Designing an antibody Fv against a Coprobacter T9SS type A sorting domain-containing protein

Target sequence: MALGLISAFNSFFTSDTKIRYTLSEDVVNANLYIYNMQGTQIKNISGLSGGAGVITINGRELKAGMYIYTLIADGKEVDTKRMILTD

Starting design: VH: QVQLVQSGAEVKETGESLNISCKVSGNSSTFLMISWVRQMPGNGLEWMGRIFLDDSYTNYRPSFQGHVTISADKSTSTAYLQWRSLKASDTAMYYCARFGLIINPRSPNGFAFDIWGQGTMVTVSS VL: EIVMTQSPLTLPVTPGAPASISCRSSQSLLDSTGGNVLDWYLQKPGQSPQLLIYLASNRASGVPDRFSGSGSGTDFTLKISRVEAEDVGVYYCMQRLDYPDFGQGTRLEIK

Predicted starting complex, target first:
Amino acid sequence: MALGLISAFNSFFTSDTKIRYTLSEDVVNANLYIYNMQGTQIKNISGLSGGAGVITINGRELKAGMYIYTLIADGKEVDTKRMILTD
Amino acid sequence: QVQLVQSGAEVKETGESLNISCKVSGNSSTFLMISWVRQMPGNGLEWMGRIFLDDSYTNYRPSFQGHVTISADKSTSTAYLQWRSLKASDTAMYYCARFGLIINPRSPNGFAFDIWGQGTMVTVSS
Amino acid sequence: EIVMTQSPLTLPVTPGAPASISCRSSQSLLDSTGGNVLDWYLQKPGQSPQLLIYLASNRASGVPDRFSGSGSGTDFTLKISRVEAEDVGVYYCMQRLDYPDFGQGTRLEIK
């Protein structure tokens, strides 16, 4: 069973958003996609591999608002969540 | 593999309450966003609102806000559409639909209403 | 609210002939990323709607390649290169820039 875990949190000091993920070690290739609420792709972060990691989204890259983020590993949707980015 | 199975047809009177359901089957670990869509007799489709099953966050078309309640039970993967007091104008076919991620190696990924329930006919006599 | 206007409302077609359905929106459907947030659905008689095209031009899984979508901004077209009997039903365009709005539908009929 391939497991992907996504959580997102804002940094108080930098307005950055950090997205934590964990993939099983046998995952070869993974992407994190960010969508607006209309379901249109905003961002694609590629080159993720098995194991744990953290993705930093700078406060200047996305405006405050609501987004959908999804982890796709080896061509399969692993986890999808809603996040709220604040100023 | 994923299916949306709706509760059966309802025949009700004006003023009665009603709760209809949309159960998601065949899905064990994916994000679910369910919308309700109304089709009045002889008419087209109207989006009513949506719910995120994991945390019950809801959005309504303003014209439906306050007139219906959309809710969910995460433990049963079921979305609900509820009326406290039915009106004759509530007579319609009601569909639930999943707003799901489409992964296509030759096209952009994106969300769409890719899976629809079979519909629940609601008839409200005056 | 974005008003979605389809034409024609009824489209009789000889089997094997092409068909074209127009959808116009009261405002641009381009989002901030340049994508056109417009989908097409078919509702066959007695059935639930089914997805045909998403993001203006991308066919959903299992949709025959005789269906194609095109257009941008406010003007969109669904084409069927050769209509088959199984294509009968009502075709809806839908925008989802915010609250989804459907067009009024185009009933495709075999004549």

The site spans target strands carrying Y35, I68, T70, I72 and E77 to R82, plus the loop from M37 to Q41. Binder residues are labelled VH or VL and unlabelled ones are the target's, all numbered sequentially along each chain. Every structure and every change in binding here is a prediction, not a measurement. Each design is made from, and compared with, the best design so far.

What happens with VH F31T and VH F52Q?

Result: Predicted binding is about unchanged. In CDR-H1, threonine gives up the ring's packing on T80 and K81. In CDR-H2, glutamine leaves M37 but hydrogen-bonds to R82, which may compensate. The starting design stays.

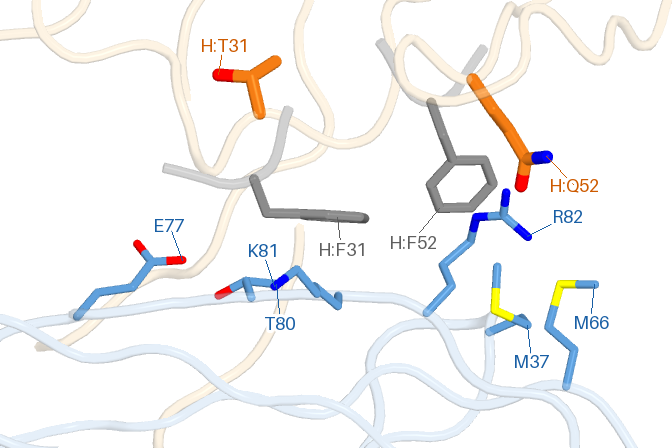
VH F31T and VH F52Q near M37, T80, K81 and R82, with old side chains gray, new ones orange and target residues blue. Throughout, dashed lines are the polar contacts of just the one model drawn; a bond that most other predictions lack is treated as absent in the text.

How do VH R50V, VH Y57L and VH L101Y fare?

Result: The model finds this design less likely to bind. Valine loses a faint touch on M37, and leucine keeps the packing on M66 and R82. In CDR-H3, tyrosine adds contact with I72 and a hydrogen bond to Y35. These contacts do not explain the decline.

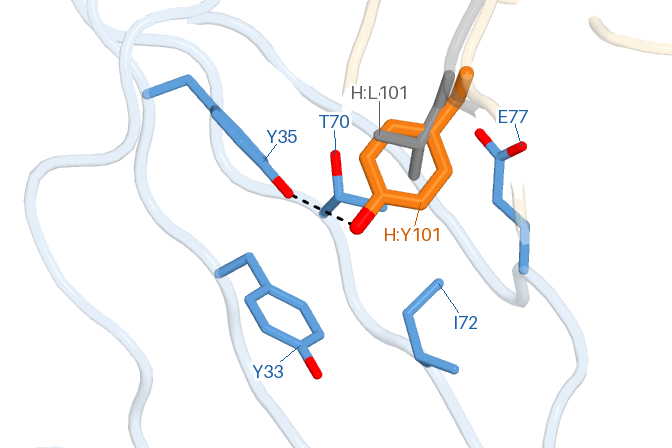
VH L101Y beside Y35, T70, I72 and E77.

What about VH T30K, VH F99H and VL L55S?

Result: Binding is less likely, by the model. Lysine gains contact with E77 and D79, but histidine loses the packing on Q38 and G39, and serine no longer brushes T40. The binder shifts, and VH L101 and VH I103 leave E77, perhaps outweighing the gain.

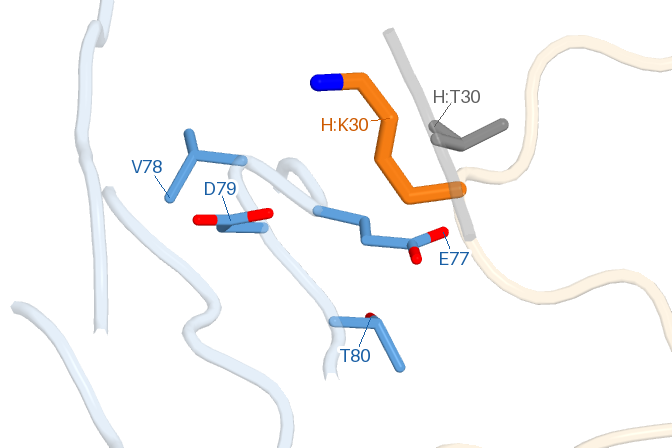
VH T30K near E77 and D79.

What follows from VH F99W and VH F111S?

Result: The design is far less likely to bind, by the model. Tryptophan extends its packing to M37. Serine keeps the backbone hydrogen bond to G39 but loses Y35 and I68, suggesting that this bond cannot replace the ring's nonpolar cover.

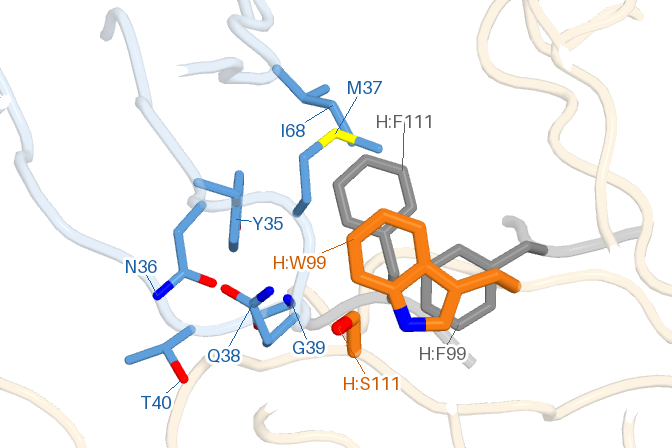
VH F99W and VH F111S around Y35, M37, G39 and I68.

And VH R50S, VH F111W and VL L97I?

Result: The model sees little difference. Tryptophan loses the G39 hydrogen bond but still covers Y35, G39 and I68 and reaches T80, so a larger ring seems tolerated. Serine drops a marginal M37 contact, while isoleucine keeps its backbone bond to Q38. Nothing is carried forward.

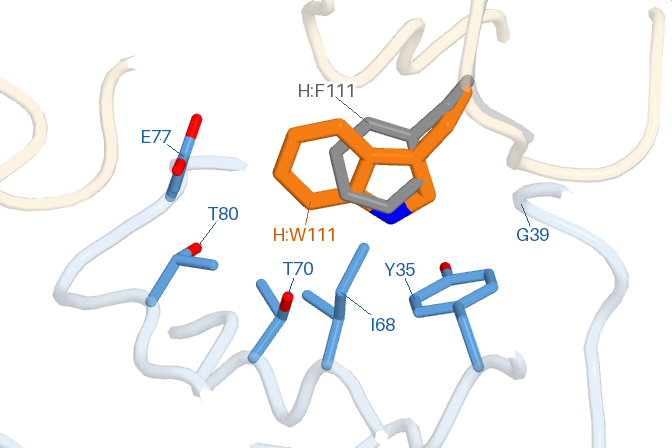
VH F111W among Y35, G39, I68 and T80.

What comes of VH T30S, VH F31W and VL R96V?

Result: The predicted chance of binding falls. Serine loses a light touch on E77, and tryptophan trades K81 for I68. In CDR-L3, valine cannot make arginine's hydrogen bond to the Q38 backbone, a plausible cost.

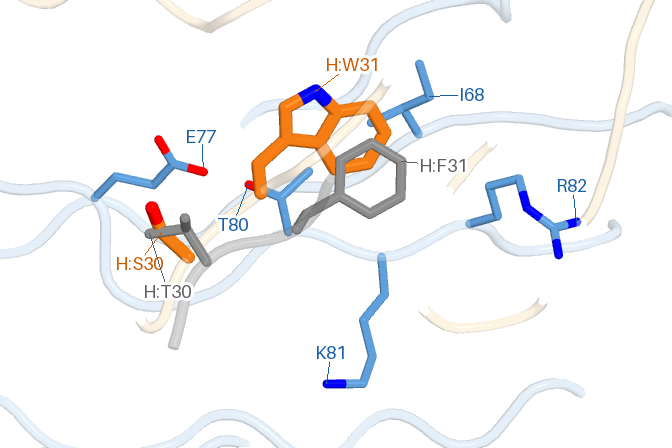
VH T30S and VH F31W near I68, E77, T80 and K81.

How about VH F99L and VH I103L?

Result: By the model, this pair is less likely to bind. VH L103 retains I72 and E77 and adds K76. VH L99 no longer rests on Q38 and G39, making the lost ring the likelier cause.

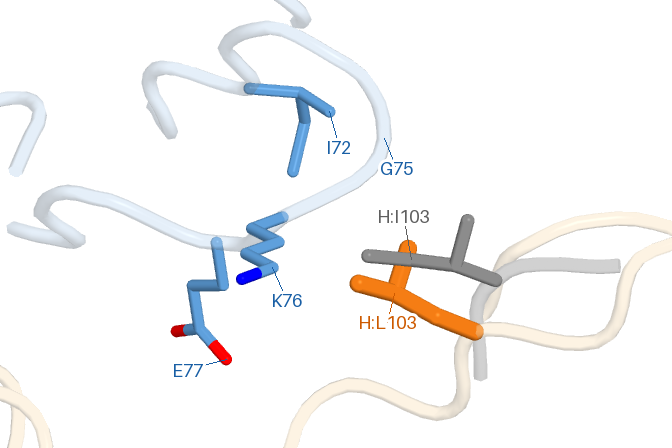
VH I103L beside I72, K76 and E77.

What do VH Y57V and VL G35T do?

Result: The design is more likely to bind, by the model, and both mutations are carried forward. Valine gives up M66 and R82, while threonine in CDR-L1 packs against T40, where glycine made no steady contact. VL T33 and VL L55 also engage T40, and VL V37 meets Q38. A closer fit around this loop may explain the gain, though neither mutation is tested alone.

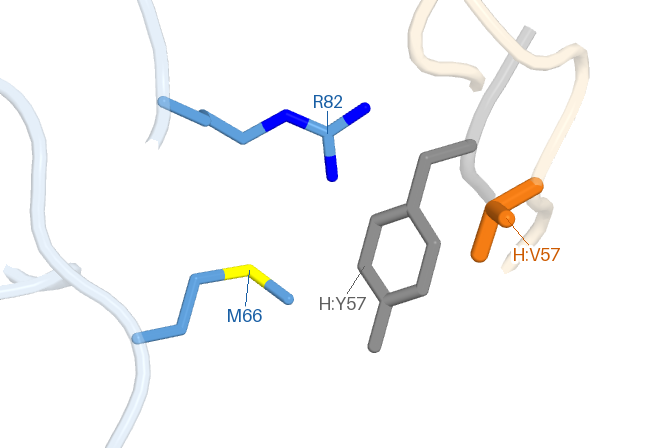
VH Y57V near M66 and R82.

What happens with VH L101N and VL R96V?

Result: The model rates binding as less likely. Asparagine hydrogen-bonds to Y35 and T70 but abandons leucine's packing on T70, I72 and E77. Valine again forfeits the Q38 bond, and CDR-H1 loses bonds to D79 and T80. The new polar contacts apparently fail to compensate.

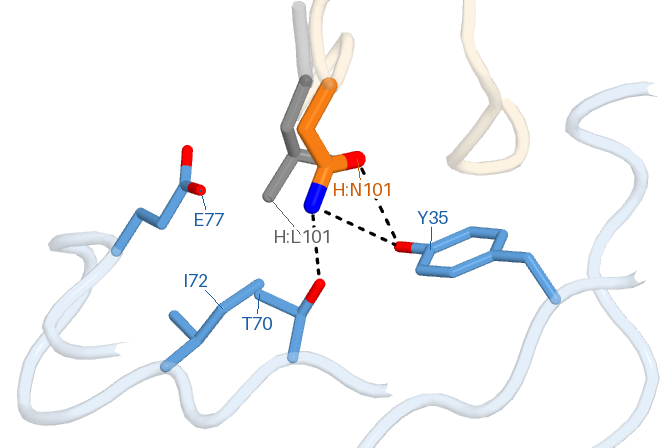
VH L101N among Y35, T70, I72 and E77.

How do VH D54S and VH L101F compare?

Result: This design is predicted to be less likely to bind. Phenylalanine touches the same residues as leucine, but neutral serine loses the salt bridge that VH D54 makes with R82 in the best design so far. That may be the cost, along with VH F111 losing its G39 bond.

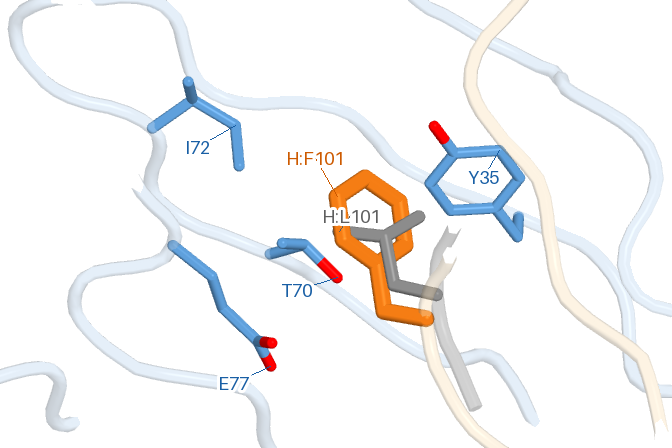
VH L101F beside Y35, T70, I72 and E77.

What about VH T30N, VH G110A and VL D31Y?

Result: The modelled chance of binding barely moves, so the best design so far stands. Asparagine loses the hydrogen bonds to D79, and alanine has no steady contact. Tyrosine exchanges bonds to N36 and T40 for packing on T40 and I42, which may offset the losses.

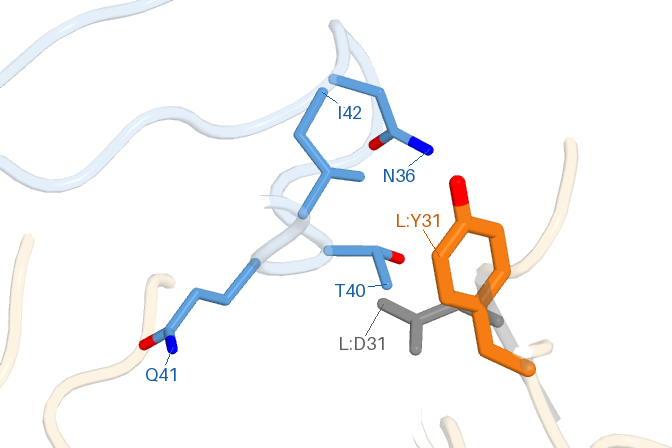
VL D31Y near N36, T40 and I42, with the old binder laid onto the new pose.

What follows from VH T30Q, VH F52M and VH F111S?

Result: Binding becomes far less likely, by the model. Glutamine loses the D79 bonds, and methionine leaves M37. Serine keeps G39 but uncovers Y35, I68 and T80, again pointing to the value of a large nonpolar side chain here.

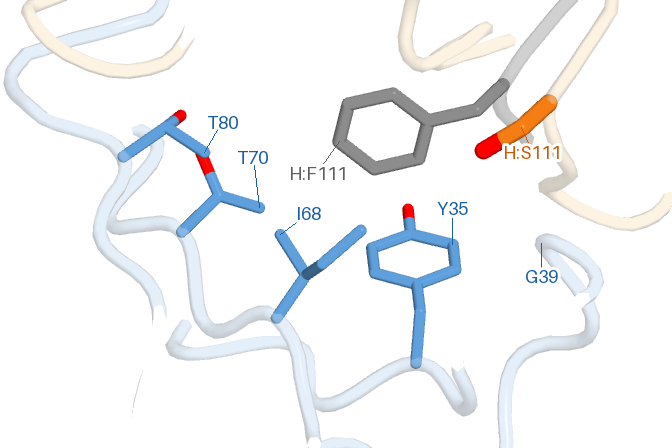
VH F111S near Y35, G39, I68 and T80.

And VH N109T, VH G110A and VL S32D?

Result: The model finds this design more likely to bind, and all three mutations are kept. Where asparagine only grazed the target, threonine packs on Y35 and hydrogen-bonds to Y35 and Q41. Alanine makes only faint contact and aspartate nothing steady, so threonine, offering both a hydroxyl and a methyl, is the probable contributor.

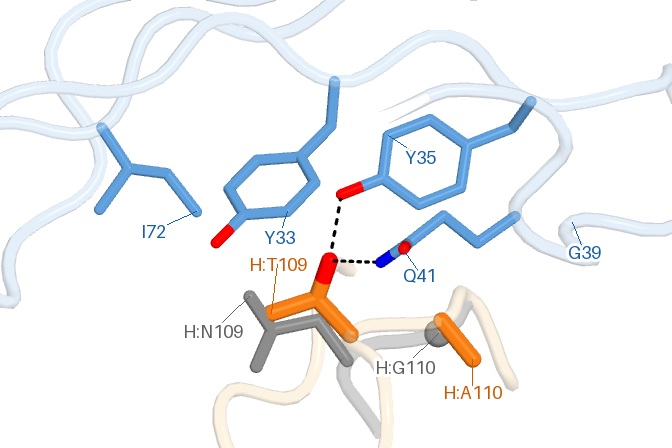
VH N109T and VH G110A by Y35, G39 and Q41.

What comes of VH T109N, VL D31S and VL D32P?

Result: The design is far less likely to bind, by the model. Restoring asparagine replaces the Y35 and Q41 bonds with packing on I72. Serine loses the bonds to N36 and T40, and proline, like the aspartate before it, makes no steady contact. Either set of lost bonds could matter.

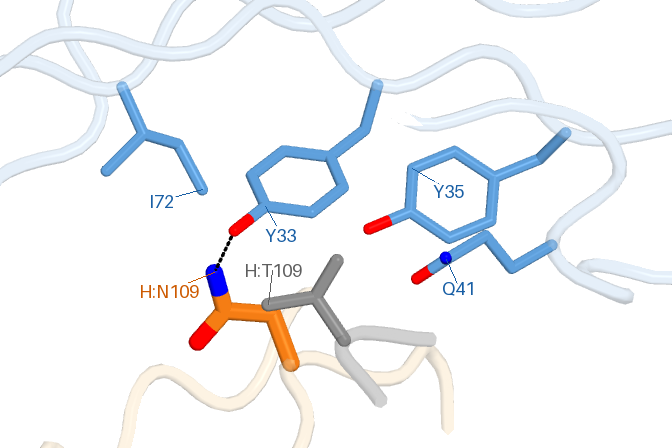
VH T109N near Y35, Q41 and I72.

How do VH T30E and VH L101K fare?

Result: The predicted likelihood of binding drops sharply. Lysine keeps I72 and forms a salt bridge with E77. Glutamate, however, replaces hydrogen bonds to D79 and T80 with a negative charge close to D79. Repulsion may contribute, as may placing lysine's charge on a partly nonpolar surface.

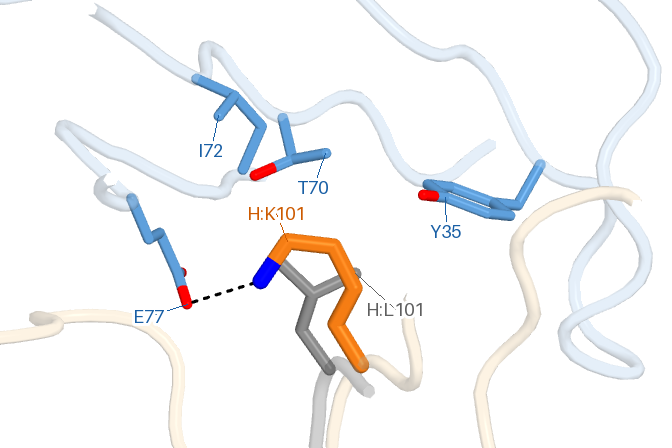
VH L101K beside T70, I72 and E77.

What do VH P108L, VH F111T and VL D31T do?

Result: By the model, they leave the design much less likely to bind. The binder shifts, and leucine moves onto Y35 and I68. VH T111 has no steady contact, and VL T31 loses N36 and T40. Leucine's new packing seems a poor substitute for those anchors.

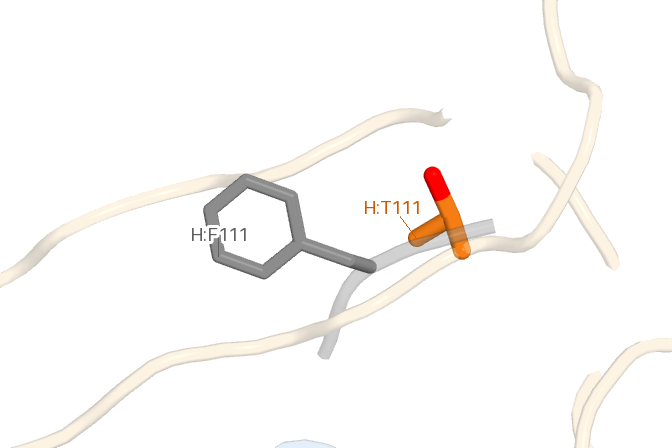
VH F111T, with the old binder laid onto the new pose and no target residue close enough to draw.

What happens with VH D54L and VH L101Y?

Result: The model makes binding far less likely. Leucine cannot form the R82 salt bridge. Tyrosine adds Y35 and T70, but VH I103 comes off I72 and K76, so the ring may be displacing its neighbour.

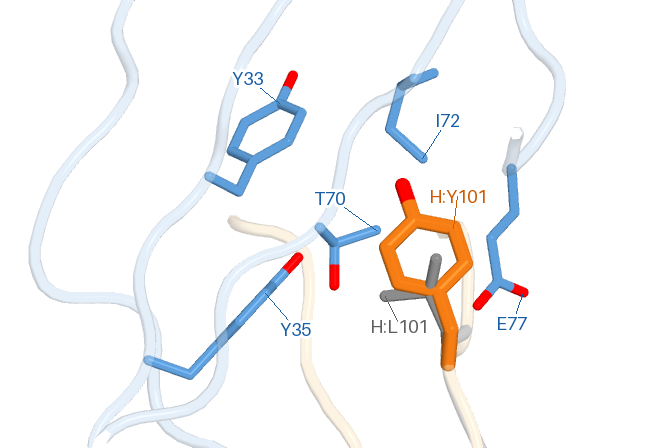
VH L101Y among Y35, T70, I72 and E77.

How about VH D54P, VH F111Y and VL R96K?

Result: This design is much less likely to bind, by the model. Tyrosine keeps most of the ring's contacts and hydrogen-bonds to T70 and T80. Proline removes the R82 salt bridge, lysine loses the Q38 bond, and CDR-H1 loosens, so the hydroxyl's own effect is unclear.

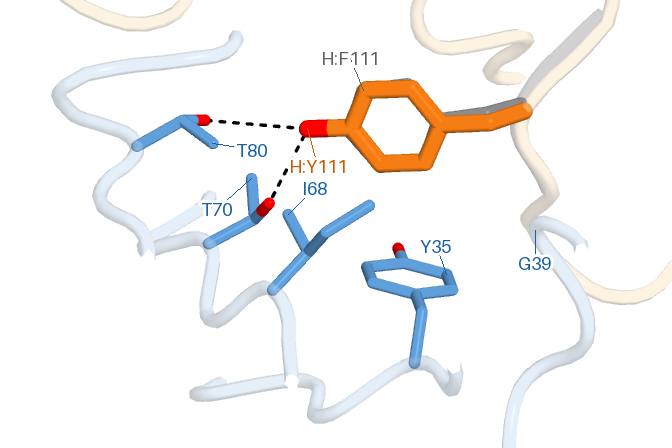
VH F111Y among Y35, G39, I68, T70 and T80.

The best design overall combines VH Y57V, VH N109T, VH G110A, VL S32D and VL G35T. The model finds it far more likely to bind than the start and is confident in its interface.

Final design: VH: QVQLVQSGAEVKETGESLNISCKVSGNSSTFLMISWVRQMPGNGLEWMGRIFLDDSVTNYRPSFQGHVTISADKSTSTAYLQWRSLKASDTAMYYCARFGLIINPRSPTAFAFDIWGQGTMVTVSS VL: EIVMTQSPLTLPVTPGAPASISCRSSQSLLDDTGTNVLDWYLQKPGQSPQLLIYLASNRASGVPDRFSGSGSGTDFTLKISRVEAEDVGVYYCMQRLDYPDFGQGTRLEIK

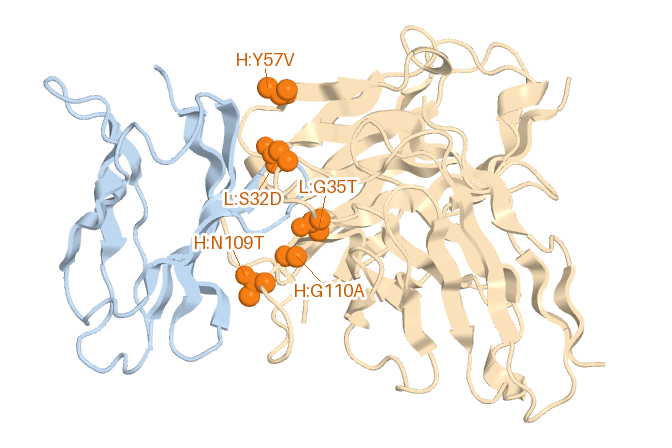
The final complex, with the target pale blue, the binder pale orange and side chains that differ from the start as orange spheres.

What does this target want from a binder? Since the mutations come in groups, preferences at single positions are inferences. The predictions favor a large aromatic at VH 111, phenylalanine or possibly tryptophan, covering Y35, G39, I68 and T80. They favor phenylalanine at VH 99 against Q38 and G39, and aliphatic VH L101 and VH I103 over I72.

Around that core, they favor threonine at VH 109 for Y35 and Q41, threonine at VL 35 for T40, and arginine at VL 96 for the Q38 backbone. VL D31 bonds to N36 and T40, though tyrosine seems tolerated. VH D54 and VH D55 pair their negative charges with R82, while VH T30 and VH F31 hold the strand at D79 and T80.

The predictions argue against small polar residues at VH 111, an acid at VH 30 beside D79, and removing the charge at VH 54. Every design that replaces VH L101, whether with an aromatic, polar or charged residue, is predicted to be less likely to bind, even when it gains a hydrogen bond or salt bridge.